Interviewer: This site on the phosphocarrier protein HPr from Halanaerobium sets exposed methionine and isoleucine side chains among serines and charged groups. How does an antibody cover the greasy patch while satisfying the polar groups around it?

The target sequence is: MRVLEIKLENKSGLHARPASQFVSECQSFEAKIEVEKEGQTVNGKSIMSLMTLGASYGDSIKVKAEGKDEEIAVKKLKNLIKTFK

The starting antibody Fv is: VH: DVQLQESGPSLVKPSQTLSLTCSVTGDSVSDNEWSWIRKFPGNRLEYMGFVTYYGKAYYNPSLKSRISITRDTSKNQYYLDLNSVTTEDTATYYCANNDFVYWGQGTLVTVSA VL: DIVLTQSPATLSVTPGNSVSLSCRASQSADDLLHWYQQKSHESPRLLIKYASERLSGIPSRFSGSGSGTDFTLSINSVETEDFGMYFCQQLYEGTSTFGGGTKLEIK

Designer: It has to fit the nonpolar surface and replace the hydrogen bonds to water that burial takes away. Every structure and outcome here is a model's prediction, and none is an experimental measurement. Numbering runs sequentially along each chain, without an antibody scheme. I call binder residues heavy-chain or light-chain; all others are the target's.

Interviewer: What does light-chain D31E do?

Designer: The original aspartate forms a salt bridge with Arg17 and a hydrogen bond to Ser20. The design scores level with the start, which remains the current lead. Glutamate keeps the salt bridge and rests against Arg17 but lacks the Ser20 bond, apparently an even trade.

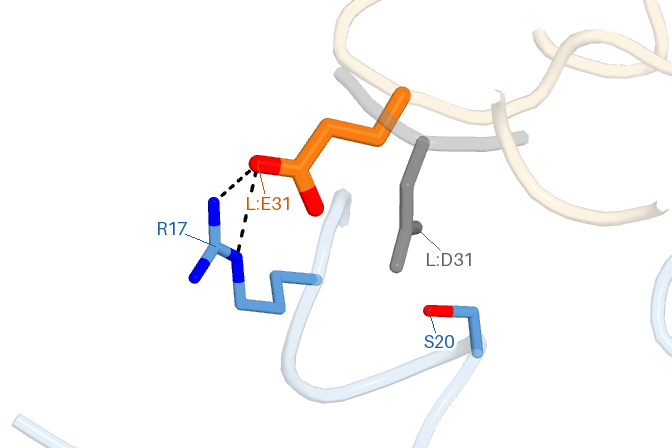
Light-chain D31E is shown near Arg17 and Ser20, with the old side chain gray, the new one orange and target residues blue. Each close-up shows one of several predicted models, with close polar atoms joined by dashes; the text goes by what most predictions agree on, which may be fewer bonds.

Interviewer: And light-chain L91W?

Designer: That leucine sits against Ile47 and Met48 in the hydrophobic patch. Predicted affinity falls sharply, so leucine stays. The tryptophan cannot be placed reliably, which leaves crowding by its large ring as only a plausible explanation.

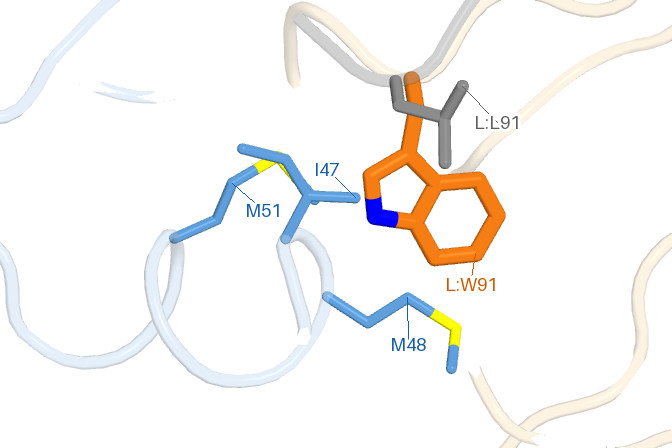
Light-chain L91W is shown with target Ile47, Met48 and Met51.

Interviewer: What about heavy-chain Y54R?

Designer: The tyrosine, in CDR-H2, touches Thr41 on a target strand. This design ranks better and becomes the current lead. Arginine keeps that contact and adds a salt bridge to Glu34, the likely source of the gain. Nearby contacts shift too: heavy-chain Asp31 pairs with Lys32, while heavy-chain Tyr58 loses its hydrogen bond to Gln40.

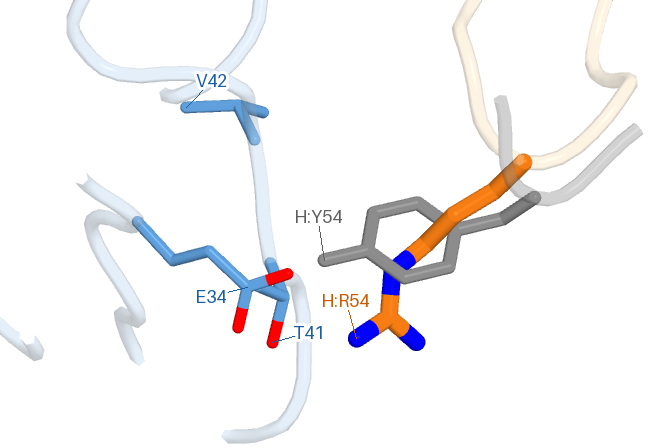
Heavy-chain Y54R is shown with target Glu34, Thr41 and Val42.

Interviewer: How does light-chain Y92F fare?

Designer: The tyrosine rests on Ala16. The ranking is essentially unchanged, and the substitution is not kept. Phenylalanine makes the same contact, suggesting that the hydroxyl contributes little.

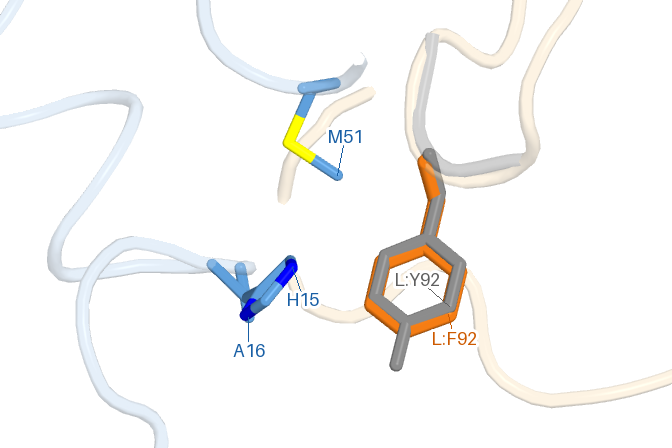
Light-chain Y92F appears beside target His15, Ala16 and Met51.

Interviewer: And heavy-chain Y58H?

Designer: This tyrosine lies against Thr52. The design scores below the current lead and is set aside. Histidine still reaches Thr52, while heavy-chain Glu33 switches its hydrogen bond from Asn43 to Ser49 and leaves Ser46. A smaller, more polar ring may cover the threonine less well, though the contacts do not settle it.

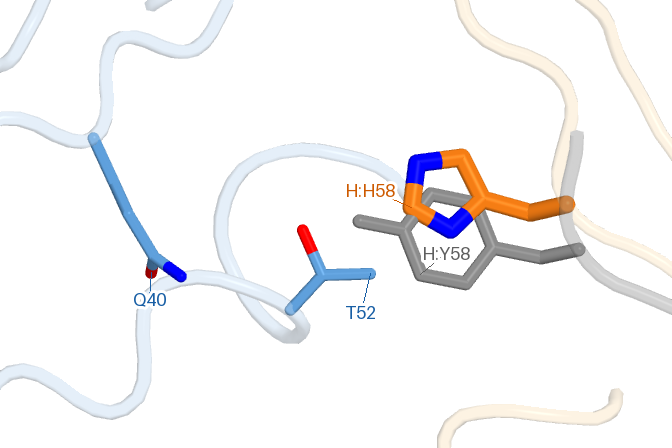
Heavy-chain Y58H is shown with target Gln40 and Thr52.

Interviewer: What happens with light-chain D31N?

Designer: In the current lead, the aspartate lies along Arg17, pairs with its charge and hydrogen-bonds to Ser20. The result is a predicted gain, and it is carried forward. Asparagine gives up the salt bridge but retains the other contacts. Taken with the glutamate result, this suggests that a short polar side chain suits the spot and needs no charge, perhaps because a neutral amide sheds water more easily.

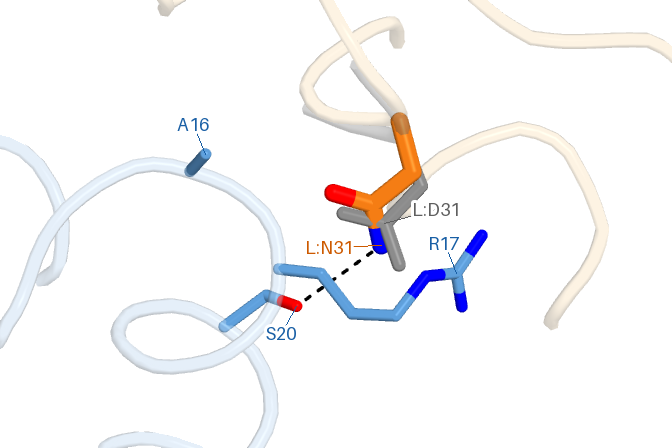
Light-chain D31N appears with target Ala16, Arg17 and Ser20.

Interviewer: What about heavy-chain D31A, E33D and Y53N together?

Designer: By now heavy-chain Asp31 only grazes Asn43. Heavy-chain Glu33 hydrogen-bonds to Asn43 and touches Ser49, and heavy-chain Tyr53 spreads over Lys32, Glu34, Val42 and Asn43, bonding to Glu34. The combination outperforms the current lead in silico and replaces it.

The alanine remains marginal, but heavy-chain Asp33 hydrogen-bonds to Asn43, Ser46 and Ser49. Heavy-chain Asn53 keeps the Glu34 bond and the Asn43 contact. Elsewhere, heavy-chain Asn98 bonds to the Lys45 backbone and light-chain Ser96 meets Met48. Shorter side chains may let this polar network settle more closely, but no single substitution can take the credit.

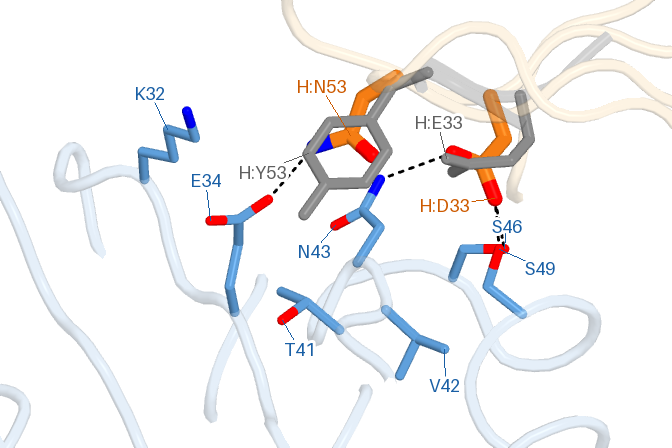
Heavy-chain Y53N and E33D are shown with target residues including Glu34, Asn43, Ser46 and Ser49.

Interviewer: How does light-chain L32Y fare?

Designer: The leucine contacts Ala16, Ile47 and Met51. The design ranks far worse, so leucine is retained. Tyrosine keeps those partners, adds Ser20 and bonds to the Ala16 backbone. However, light-chain Asn31 loses its hold on Arg17, and light-chain Ser96 leaves Met48. The larger ring probably makes its own contacts at the expense of the surrounding fit.

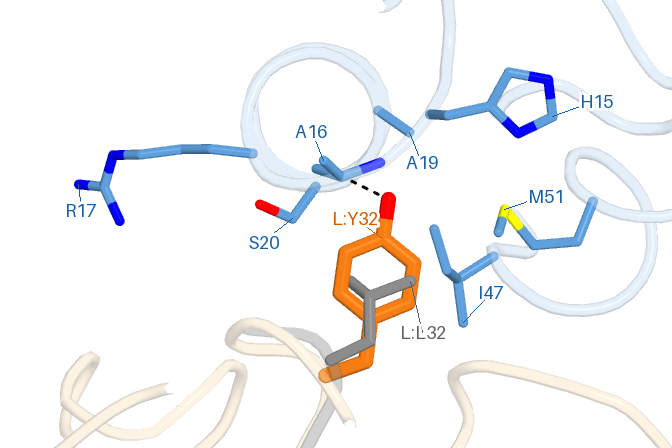
Light-chain L32Y is shown among target residues including Ala16, Arg17, Ser20, Ile47 and Met51.

Interviewer: And heavy-chain N53Y with light-chain N31D and Y92H?

Designer: Heavy-chain Asn53 engages Glu34 and Asn43, light-chain Asn31 bonds to Ser20 and the Arg17 backbone, and light-chain Tyr92 touches Ala16. This brings a large predicted loss, and none of it is kept.

The restored tyrosine regains its broad contact, but the aspartate lacks the backbone bond, and the histidine leaves Ala16 and merely brushes Met51. Hydrogen bonds from heavy-chain Asp33 to Asn43 and from heavy-chain Asn98 to Lys45 also disappear. Weakened polar contacts on both chains could explain the loss, though the blame cannot be divided.

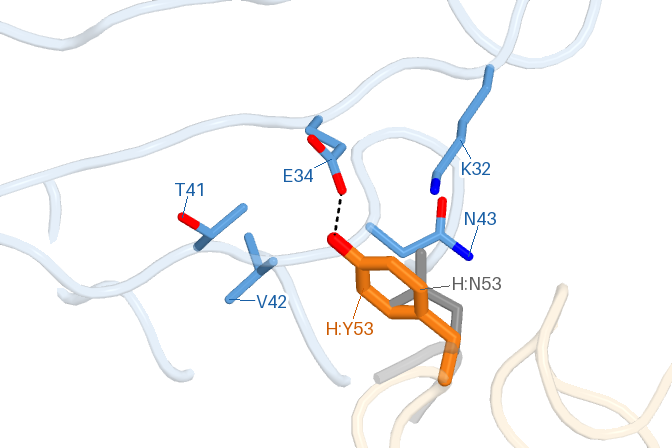
Heavy-chain N53Y appears with target Lys32, Glu34, Thr41, Val42 and Asn43.

Interviewer: What does light-chain D30E do?

Designer: The aspartate touches Ala16 and hydrogen-bonds to the Arg17 backbone. Predicted affinity holds about steady, and the current lead stands. Glutamate keeps only the Ala16 contact, and light-chain Tyr50 slips off Ile47, so these lost contacts seem dispensable here.

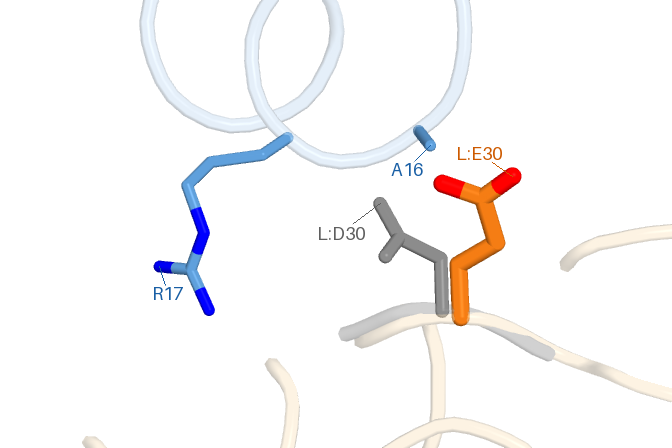
Light-chain D30E is shown with target Ala16 and Arg17.

Interviewer: And heavy-chain F50V?

Designer: The phenylalanine presses against Met48 and Ser49. The design underperforms in silico and is dropped. Valine makes no lasting contact with the target, and other packing lapses, including heavy-chain Tyr58 on Thr52 and light-chain Ser96 on Met48. It is probably too short to fill the ring's space.

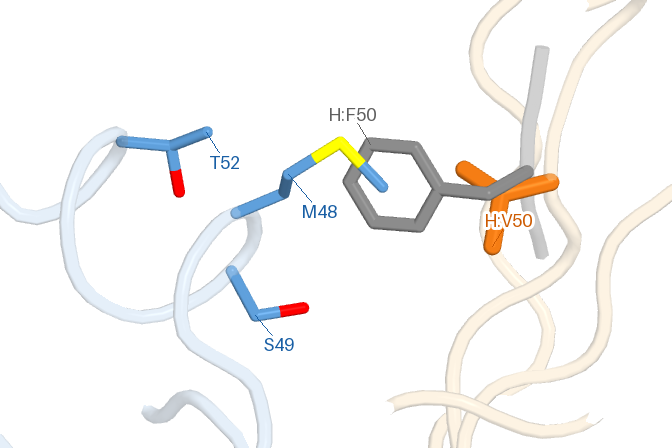
Heavy-chain F50V appears beside target Met48, Ser49 and Thr52.

Interviewer: What about light-chain E53S?

Designer: The glutamate only skims Ser24. The design ranks about even with the current lead, which stays. Serine finds no stable partner, and light-chain Asn31 loses its bond to the Arg17 backbone. This peripheral position appears to contribute little.

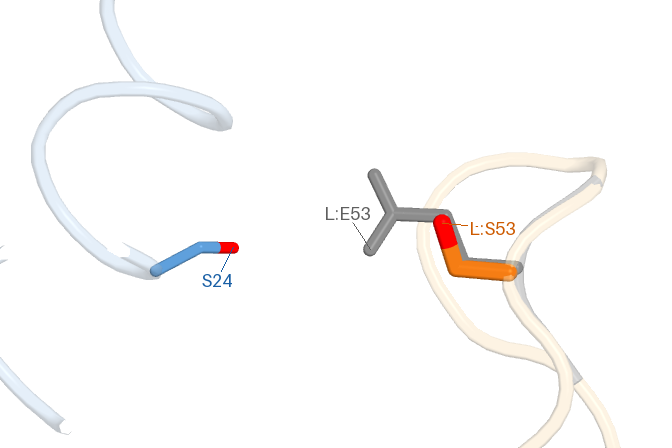
Light-chain E53S is shown near target Ser24.

Interviewer: How do heavy-chain D33N, F50S and N53H do together?

Designer: The aspartate bonds to Asn43, Ser46 and Ser49, the phenylalanine covers Met48 and Ser49, and the asparagine engages Glu34 and Asn43. The set scores below the current lead and is not adopted. The new asparagine and histidine preserve the hydrogen-bond partners, but serine has no consistent target contact, and heavy-chain Tyr58 again leaves Thr52. Losing the ring is a likely cause, given the valine result, although the other substitutions are not tested alone.

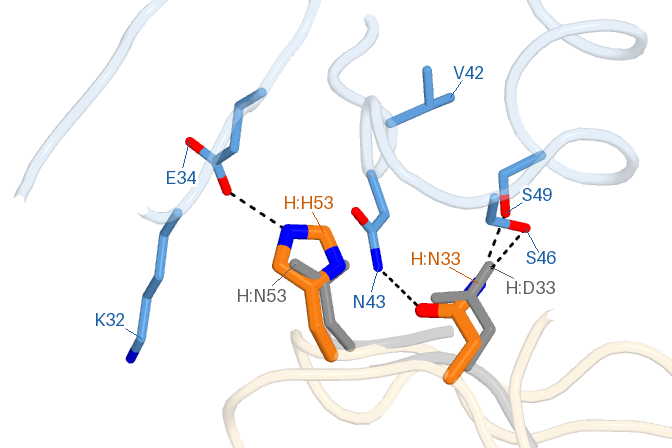
Heavy-chain D33N and N53H are shown with target residues including Glu34, Asn43, Ser46 and Ser49.

Interviewer: What happens with light-chain Y50S?

Designer: The tyrosine lies across Ser20 and Ile47. Predicted affinity falls, so it stays in place. Serine hydrogen-bonds to Ser20, but light-chain Asn31 loses its own bond there. Exchanging one hydrogen bond for another presumably does nothing to repay the ring's lost packing.

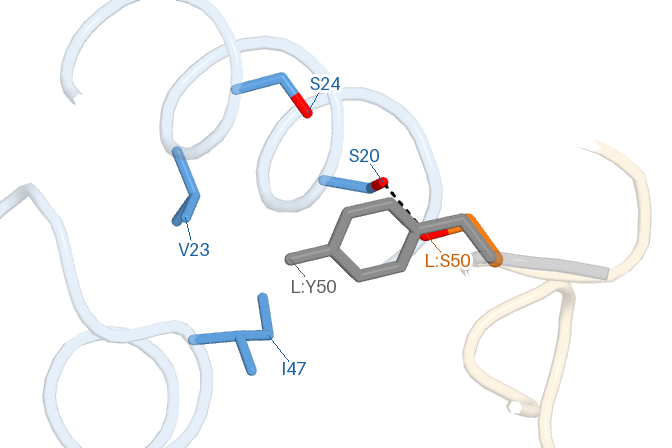
Light-chain Y50S appears with target Ser20, Val23, Ser24 and Ile47.

Interviewer: And light-chain D30W, N31W and S96I?

Designer: The aspartate and asparagine both bond to the Arg17 backbone, with the former also touching Ala16 and the latter bonding to Ser20. The serine meets Met48. This design scores far below the current lead and is discarded.

Light-chain Trp30 finds no settled contact, light-chain Trp31 leans on Ala16 and Arg17 without the hydrogen bonds, and the isoleucine still touches Met48. Meanwhile, light-chain Leu32 loses Ala16 and Ile47, and light-chain Leu91 loses Met48. The combined bulk may pry the light chain off the hydrophobic patch.

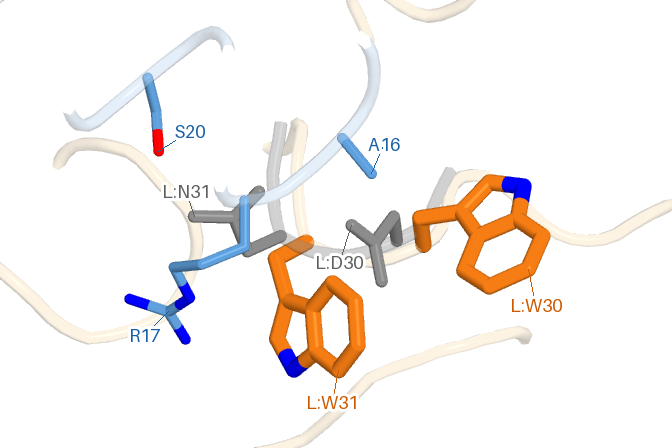
Light-chain N31W and D30W are shown with target Ala16, Arg17 and Ser20.

Interviewer: Which design comes out best overall?

Designer: The one carrying heavy-chain D31A, E33D, Y53N and Y54R with light-chain D31N. It ranks far better than the start, and its interface is predicted with confidence.

Its sequence is: VH: DVQLQESGPSLVKPSQTLSLTCSVTGDSVSANDWSWIRKFPGNRLEYMGFVTNRGKAYYNPSLKSRISITRDTSKNQYYLDLNSVTTEDTATYYCANNDFVYWGQGTLVTVSA VL: DIVLTQSPATLSVTPGNSVSLSCRASQSADNLLHWYQQKSHESPRLLIKYASERLSGIPSRFSGSGSGTDFTLSINSVETEDFGMYFCQQLYEGTSTFGGGTKLEIK

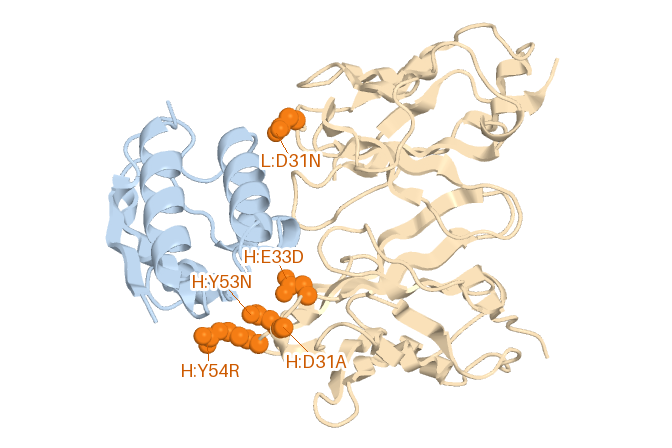
The whole final complex is shown with the target pale blue, the binder pale orange and side chains that differ from the start as orange spheres.

Interviewer: So what does this target want from a binder?

Designer: Over Ile47, Met48, Met51 and Thr52, the predictions favor nonpolar side chains of matched size: leucines at light-chain 32 and 91, and aromatic rings at heavy-chain Phe50, heavy-chain Tyr58 and light-chain Tyr50. Heavy-chain Tyr47 and heavy-chain Phe100 also contact Met48, though neither is varied.

Around that patch, they favor heavy-chain Arg54 opposite Glu34 and a neutral amide at light-chain 31 beside Arg17 and Ser20. They also favor heavy-chain Asp33 and heavy-chain Asn53 as compact hydrogen-bonding partners, supported only as a set with heavy-chain Ala31. Light-chain 30, 53 and 92 tolerate the modest single substitutions tried. The predictions argue against trimming the packing rings, putting large aromatics in place of those leucines, or loading the light-chain contact loops with bulk.